The target was a CoA-binding domain-containing protein from Helicobacter.

Target sequence: MHENHTQEMCLSDTQKRTILESAKIIVIVGLSPDEHKASYQVAQYLLDNGYEIVPIYPRGGEILKKKVFRSLLEAFEYMAQMGQVCDIINIFRKSEALPSIMREICSLQGFSSFDKERACVWVQLGLQSAEAASIAREYGILYEENSCIKIEHQRLHIH

Starting binder sequence: QEKKKKKKSDDDIEEILQFLLNQMLQVLRELRSDGISEDERYWLIEELKFLVQMYIDAYRDDDDDDD

Predicted structure:
């Protein structure tokens, strides 16, 4: 088992199980249309395992046959209109962008304020920001970083 | 002003790549530890594969003028 001594904000295995077992909709920030990139491979895995994926990418269009939104705000306005609730925001953006993305997340209606046990921000393996983690802590948002949601889903035997 | 922005961005990418390399080394050290289970070894190898992919993704974005 990999122990992460540098991430004091790490979710426990119990918390990860709760989140992954109850989640239905995962917003993926920085989901690339390039099938060879990590974000695409993770998104494909999540789709194959019954999650609905909402891609955020600057070019728009479609990725994995899902409508792409150019911003978190646009995606969340759409989901609200459709009566949908985002459970996880999974982020594949470079570490320097994470604080500003967290500030955007904190301004979203319908994510962080209602279900603090299940809603979380999940930053991909290889990416981290102490500032972003501090923002999440300040707003009481569950936060995981430097962690691959696909690997954790497999390791924890989520169905 | 643009040159300052560009240099700062290049420094940030170098930091990302160095962090990824350090994480790969950490996984390799864990793979060599006594007493790890076959299951732990499997997931450490999966992490290593993804760290390599994250490195490749970050490197391509830095070198690609068109993207």
């Amino acid at each position: 088992m990999h122990e992460n001594h540098t991430q004091e904000m790490c979710l426990s295995d119990t918390q990860k199980r709760t989140i992954l077992e109850s989640a239905k909709i995962i917003v993926i920030v920085g989901l690339s249309p390039d099938e060879h990139k990590a974000s695409y491979q993770v998104a494909q895995y999540l789709l194959d395992n019954g999650y609905e994926i909402v891609p955020i990418y600057p070019r728009g269009g479609e990725i994995l046959k899902k409508k792409v939104f150019r911003s978190l705000l646009e995606a969340f306005e759409y989901m609200a209109q459709m009566g949908q609730v985002c459970d996880i925001i999974n982020i594949f953006r470079k570490s320097e962008a994470l604080p500003s993305i967290m500030r955007e997340i904190c301004s979203l209606q319908g994510f962080s304020s209602f279900d603090k046990e299940r809603a979380c921000v999940w930053v991909q393996l290889g990416l981290q920001s102490a500032e972003a983690a501090s923002i999440a802590r300040e707003y009481g948002i569950l936060y995981e970083e430097n962690s691959c949601i696909k690997i954790e889903h497999q390791r924890l035997h989520i169905h | 002003q643009e040159k300052k922005k560009k240099k700062k961005s290049d420094d940030d990418i170098e930091e990302i790549l160095q962090f990824l390399l350090n994480q790969m080394l950490q996984v390799l050290r864990e793979l060599r530890s006594d007493g790890i289970s076959e299951d732990e070894r499997y997931w450490l190898i999966e992490e290593l594969k993804f760290l390599v992919q994250m490195y490749i993704d970050a490197y391509r974005d830095d070198d690609d003028d068109d993207d």

All structures and binding outcomes here were computational predictions, not assay results.

## Trial 1: Asp57

The starting binder served as the first working design. The edit put asparagine in place of its Asp57, in helix 2, which lay against target Lys37 and hydrogen-bonded to the Ala38 backbone. Predicted binding dropped sharply, and the variant had no reliable pose. Asparagine keeps the size but removes the charge, so a negative group beside Lys37 probably mattered.

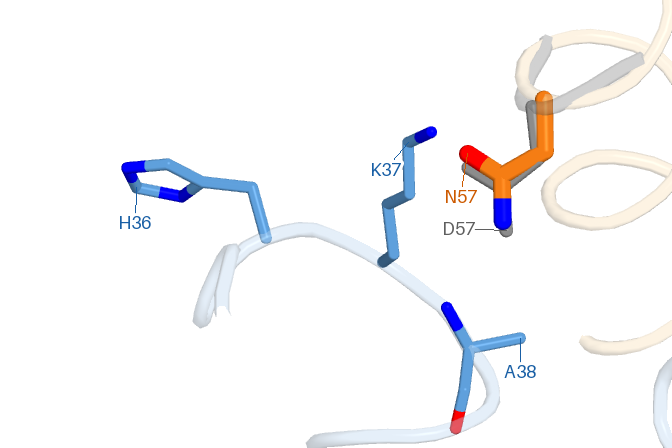
Asparagine (orange) in place of Asp57 (gray), overlaid on the earlier pose, with target His36, Lys37 and Ala38 (blue). Throughout, dashed lines are the polar contacts of just the one model drawn; the text goes by what most predictions agree on, which may be fewer bonds.

## Trial 2: Glu47

Aspartate went in place of Glu47, a helix 2 residue that touched target His2 and Leu125 and sat near the like-charged Glu152. With this edit, computed affinity fell steeply. No dependable complex emerged. Since the charge was unchanged, the likely problem was aspartate's shorter reach.

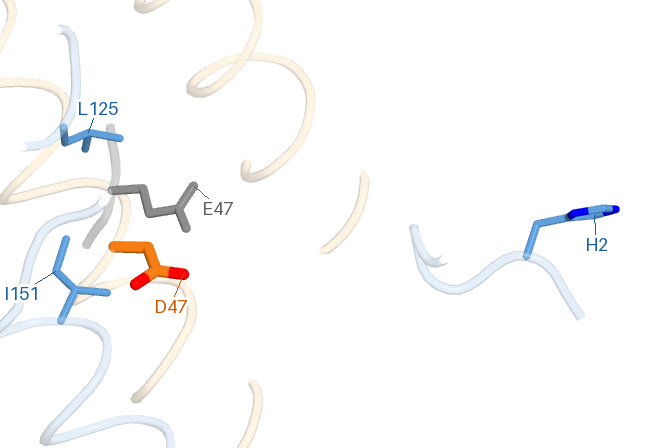
Aspartate in place of Glu47, with target His2, Leu125 and Ile151.

## Trial 3: Glu40 and Asp57

Helix 2 received glycine in place of Glu40, which touched target Met1, and glutamate in place of Asp57, which met target Lys37 and Ala38. The variant was predicted to be a weaker binder than the working design. Glu57 kept the backbone hydrogen bond, but Gly40 made no lasting contact. Binder Leu44 and Glu47 lost target His2, and binder Arg60 lost its salt bridge to target Asp34. Glycine may have loosened the helix, or the longer acid may have displaced it.

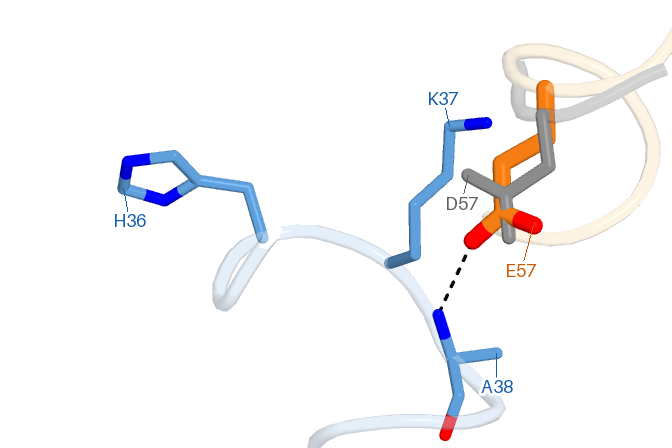
Glutamate in place of Asp57, with target His36, Lys37 and Ala38.

## Trial 4: Phe50

Serine went in place of Phe50, whose ring extended from helix 2 to target Ala38, Val42, Leu125 and Cys148. Modelled binding dropped greatly, and the binder could not be placed with confidence. A small polar side chain presumably left this hydrophobic patch uncovered.

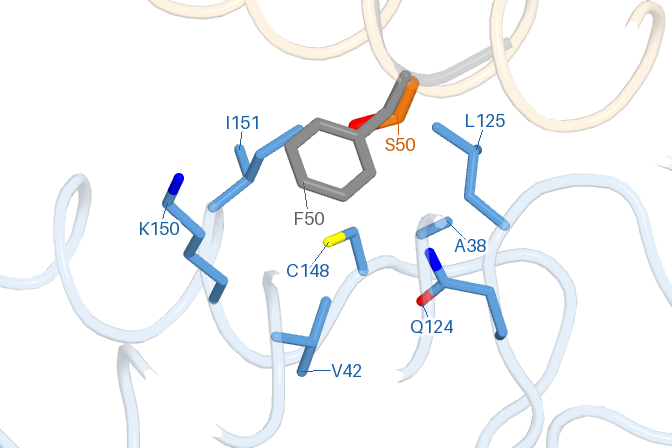
Serine in place of Phe50, overlaid on the earlier pose, with target Ala38, Val42, Leu125 and Cys148.

## Trial 5: Glu40

Isoleucine went in place of Glu40, the contact with target Met1 early in helix 2. With this edit, predicted affinity fell sharply, leaving no trustworthy pose. One contact hardly explained so large a loss, though isoleucine, like glycine, may have suited this end of the helix less well than glutamate.

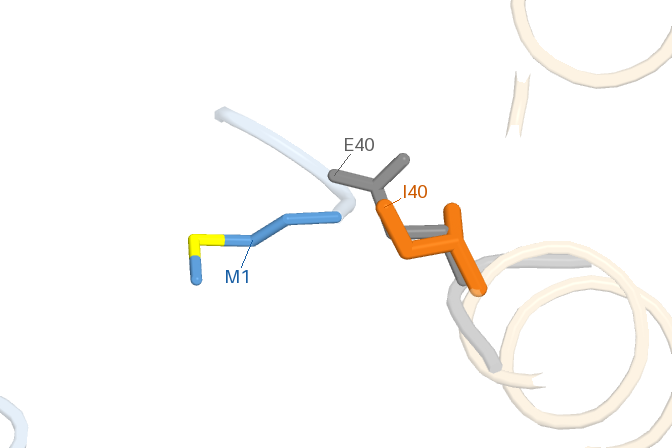
Isoleucine in place of Glu40, overlaid on the earlier pose, with target Met1.

## Trial 6: Asp12 and Phe19

Helix 1 received leucine in place of Asp12, which sat near the like-charged target Glu96, and tyrosine in place of Phe19, which rested on target Gly126 and Gln128. The variant was computed to be a far weaker binder than the working design. Its position on the target was uncertain. The added hydroxyl may have fitted poorly, but losing Asp12 could also have been responsible.

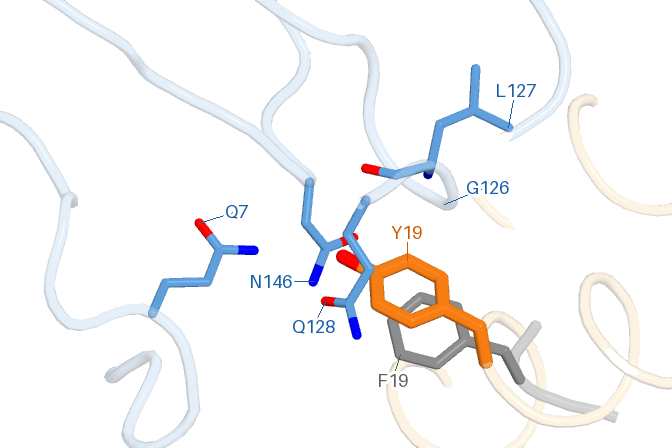
Tyrosine in place of Phe19, overlaid on the earlier pose, with target Gly126, Gln128 and Asn146.

## Trial 7: Gln53

Serine went in place of Gln53, in helix 2, which hydrogen-bonded to the backbone of target His36 and touched Ala38. Predicted binding dropped steeply, with no settled pose. Serine can form hydrogen bonds, but it was probably too short to reach either partner.

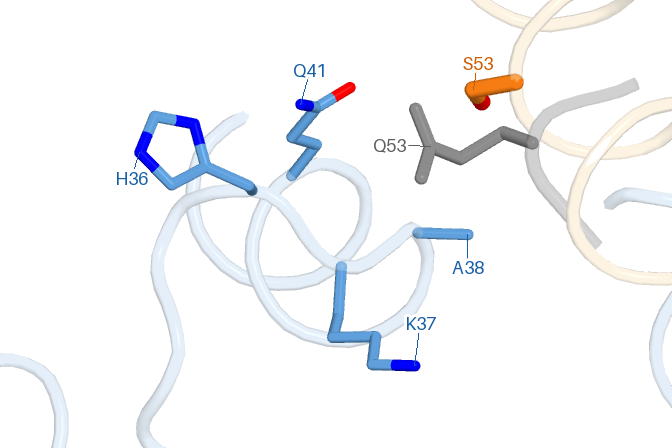
Serine in place of Gln53, with target His36, Lys37, Ala38 and Gln41.

## Trial 8: Asp12

Tyrosine went in place of Asp12, the helix 1 acid near target Glu96. With this edit, modelled affinity fell. Tyr12 found no stable partner, and helix 2 lost contacts with target Met1 and His2. Removing an apparent charge repulsion thus brought no benefit, and the local contacts did not explain those distant losses.

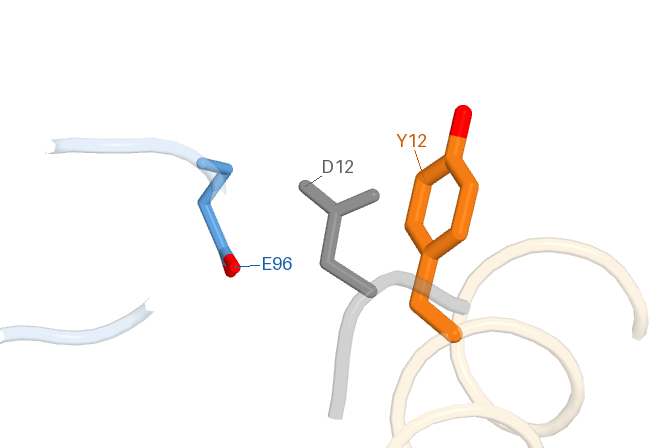
Tyrosine in place of Asp12, with target Glu96.

## Trial 9: Leu20 and Glu47

The edits were valine in place of Leu20, which touched target Gly126 from helix 1, and glycine in place of Glu47, which touched target His2 and Leu125. The variant was predicted to bind far more weakly than the working design, and its placement was unreliable. Both edits shortened side chains at the interface. Given trial 2, the loss of reach at position 47 might have been enough alone.

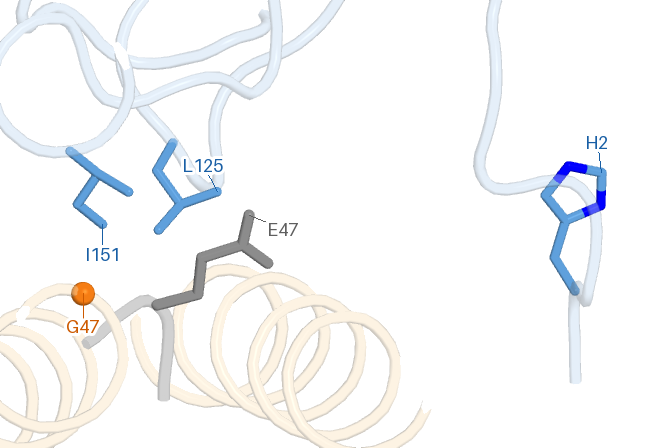
Glycine in place of Glu47, with target His2, Leu125 and Ile151.

## Trial 10: Glu47 and Gln53

Lysine went in place of Glu47, beside target His2, Leu125 and Glu152, and phenylalanine in place of Gln53, the partner of target His36 and Ala38. Computed binding dropped. The binder shifted, with Lys47 keeping only target Leu125, and Phe53 touching target Ala38 and Gln41 without the old hydrogen bond. Binder Asp62 gained a salt bridge to target Lys37, while contacts with target Lys94, Met1 and His2 disappeared. These long side chains seemingly preserved more packing than the short ones tried earlier, without matching the originals.

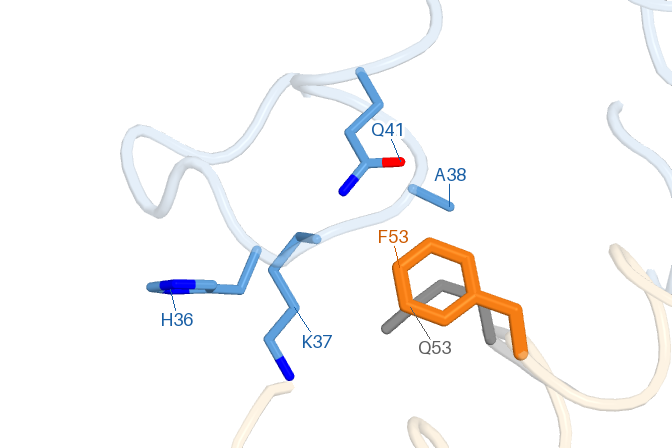
Phenylalanine in place of Gln53, with target His36, Lys37, Ala38 and Gln41.

## Trial 11: Leu51

Tyrosine went in place of Leu51, in helix 2, which lay against target Leu125. With this edit, predicted affinity fell greatly, and no convincing complex formed. The contact between the two leucines probably had little room for a ring with a polar tip.

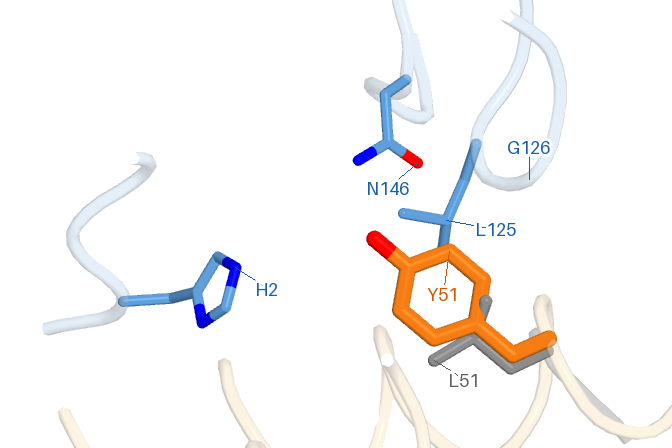
Tyrosine in place of Leu51, overlaid on the earlier pose, with target His2, Leu125, Gly126 and Asn146.

## Trial 12: Ile13

Aspartate went in place of Ile13, a helix 1 residue with no consistent target contact. The variant was predicted to be a stronger binder than the working design, and replaced it. Asp13 had no regular partner either. Elsewhere, binder Asp65 gained a backbone hydrogen bond with target Arg93, and binder Glu40 lost target Met1. Extra negative charge may have suited target Arg93 and Lys94 from a distance, but no direct contact of Asp13 explained the gain.

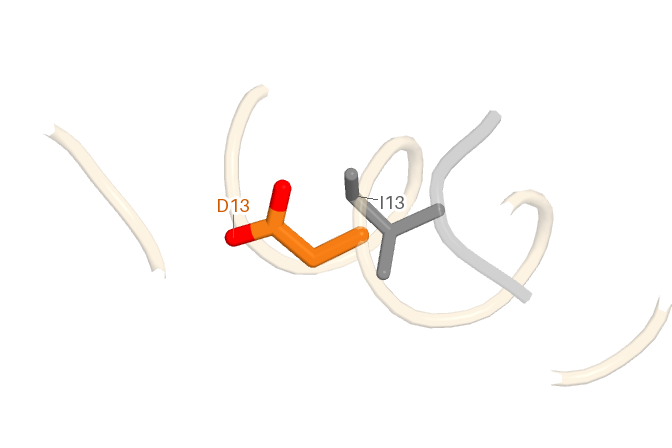
Aspartate in place of Ile13, with no target residue near enough to draw.

## Trial 13: Leu44 and Glu46

Helix 2 received tyrosine in place of Leu44, which grazed target His2, and aspartate in place of Glu46, which leaned on target Ile151. Modelled binding dropped sharply, leaving the pose unresolved. Either crowding near His2 or lost reach toward Ile151 could have accounted for it.

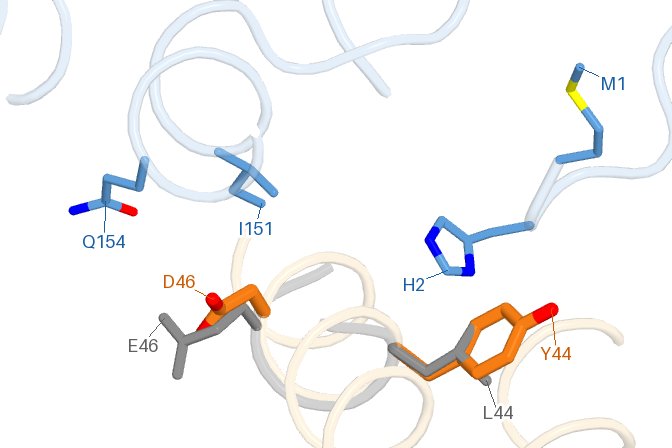
Tyrosine in place of Leu44 and aspartate in place of Glu46, overlaid on the earlier pose, with target His2 and Ile151.

## Trial 14: Asp64

Alanine went in place of Asp64, in the binder's acidic tail, which hydrogen-bonded to target Tyr57. With this edit, computed affinity stayed about where it was, and the working design was kept. Ala64 had no lasting partner, and the links from binder Asp12, Arg60 and Asp65 to target Lys94, Asp34 and Arg93, respectively, vanished. Such polar contacts may have added little because water competes for them.

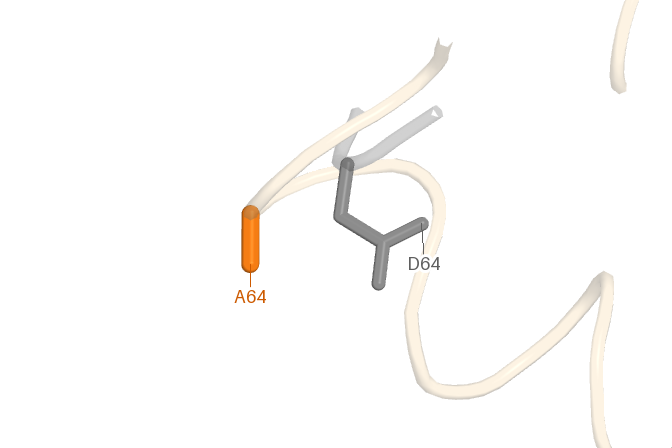
Alanine in place of Asp64, with the earlier binder overlaid on the new pose and no target residue near enough to draw.

## Trial 15: Leu20 and Val27

Helix 1 received tyrosine in place of both Leu20, which touched target Gly126, and Val27, which had no regular partner. The variant was about equal to the working design in predicted binding and was not kept. Tyr20 still met target Gly126, and Tyr27 only brushed target Leu125. Contacts with target Lys94, Ala38 and Arg93 were lost elsewhere. There seemed to be room for both rings but little for them to grip.

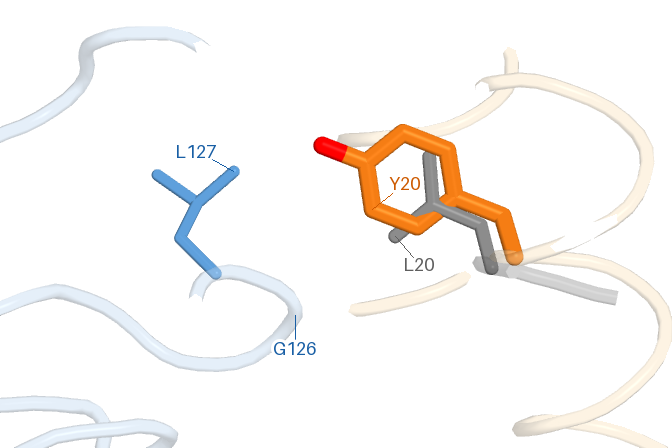
Tyrosine in place of Leu20, with target Gly126 and Leu127.

## Trial 16: Trp43

Tyrosine went in place of Trp43, in helix 2, which covered Ile151, Gln154 and Arg155 on a target helix. Predicted binding dropped. Tyr43 kept those neighbors and added a hydrogen bond to the Gln154 backbone, while binder Asp12 and Asp65 lost target Lys94 and Arg93. Tryptophan's broader surface was probably worth more than the new bond.

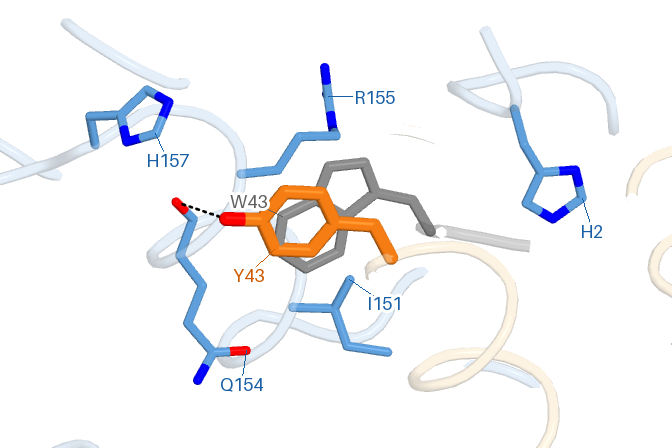
Tyrosine in place of Trp43, with target Ile151, Gln154 and Arg155.

## Trial 17: Gln23 and Leu44

Aspartate went in place of Gln23, in helix 1, and serine in place of Leu44, in helix 2. The old residues only skimmed target Asn146 and His2, respectively. With these edits, modelled affinity stayed roughly level, and neither was carried forward. Asp23 hydrogen-bonded to Asn146, Ser44 made no stable contact, and the binder's tail lost links to target Arg93 and Lys94. The gains and losses may have been small or may have cancelled.

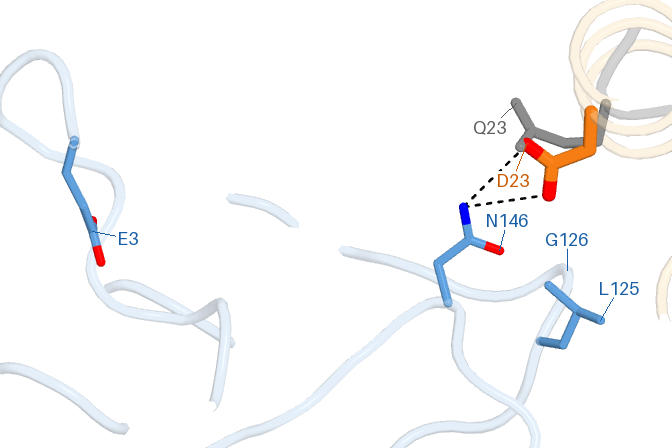
Aspartate in place of Gln23, with target Glu3, Leu125, Gly126 and Asn146.

## Trial 18: Ile16 and Phe50

The edits were aspartate in place of Ile16, which touched target Lys94 from helix 1, and methionine in place of Phe50, which covered target Ala38, Val42, Leu125 and Cys148. The variant was computed to be a stronger binder than the working design, and both edits were carried forward alongside Asp13.

Asp16 settled against target Ser95 and hydrogen-bonded to both its backbone and its side chain. Met50 retained target Leu125 and Cys148. Binder Phe19 gained target Asn146 and binder Met54 gained target Gln124, while binder Asp12, Glu47 and Asp65 lost target Lys94, Leu125 and Arg93, respectively. A carboxylate suits the free backbone amides at the start of a helix, where Ser95 sat, and methionine probably supplied the hydrophobic cover that serine had lacked. Neither edit was tried alone, so the credit could not be divided.

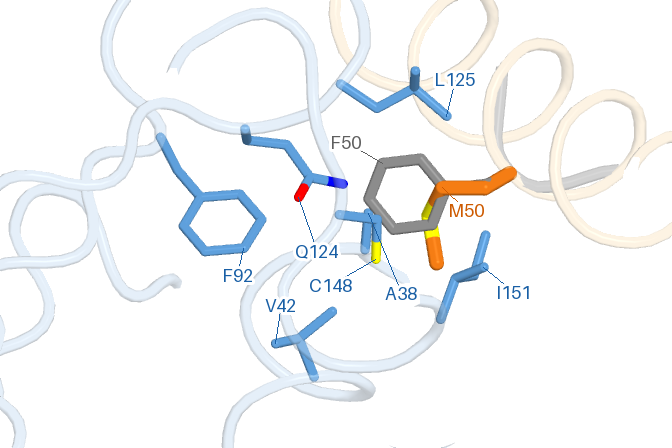
Methionine in place of Phe50, with target Ala38, Val42, Gln124, Leu125 and Cys148.

## Trial 19: Asp65

Glutamate went in place of Asp65, a tail residue by then without a regular target contact. Predicted binding stayed about level, and the edit was not kept. Glu65 just reached target Lys94, and binder Met50 added a contact with target Ile151. A longer acid on a presumably mobile tail seemed to make little difference.

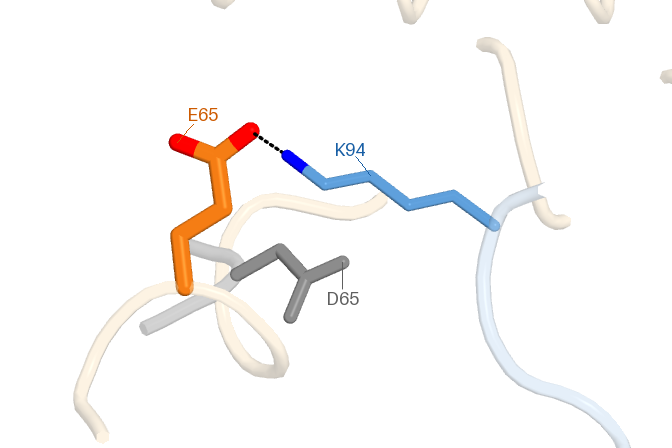
Glutamate in place of Asp65, with target Lys94.

## The final design

The best design came from trial 18, with aspartate in place of both Ile13 and Ile16 and methionine in place of Phe50. It was predicted to bind far more strongly than the starting binder, with a confidently modelled interface.

Final sequence: QEKKKKKKSDDDDEEDLQFLLNQMLQVLRELRSDGISEDERYWLIEELKMLVQMYIDAYRDDDDDDD

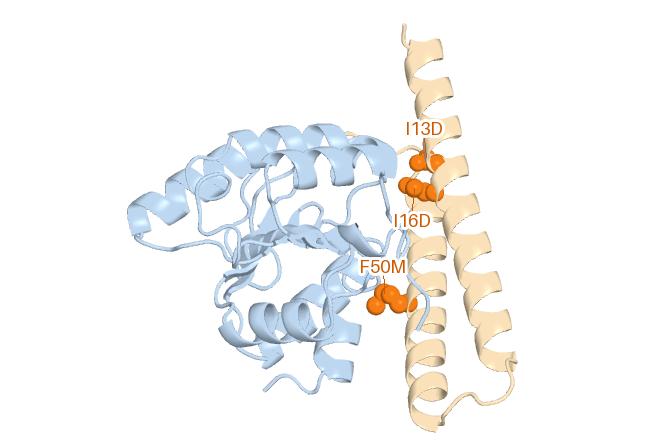
The final complex, with the target pale blue, the binder pale orange and the changed side chains Asp13, Asp16 and Met50 as orange spheres.

## What the predictions favored

The predictions favored a hydrophobic center on binder helix 2: methionine or phenylalanine at position 50 against target Leu125 and Cys148, leucine at 51 against Leu125, and tryptophan at 43 across target Ile151, Gln154 and Arg155. Around it, they favored polar side chains of particular lengths, with binder Glu47 reaching target His2, Gln53 reaching the His36 backbone, and a charged Asp57 meeting Lys37 and Ala38.

On helix 1, they favored aspartate at position 13 and, at least together with Met50, aspartate at 16 facing target Ser95. Binder Phe19 and Leu20 remained over target Gly126.

The predictions argued against shortening binder positions 47 or 53, neutralizing 57, making 50 small and polar, shrinking the ring at 43, or putting tyrosine at 51. Every variant that replaced the acid at 12 or 40 also fared worse, although neither position looked important from its contacts. Edits to the acidic tail left predicted binding about the same, and an extra hydrogen bond did not by itself signal a better design.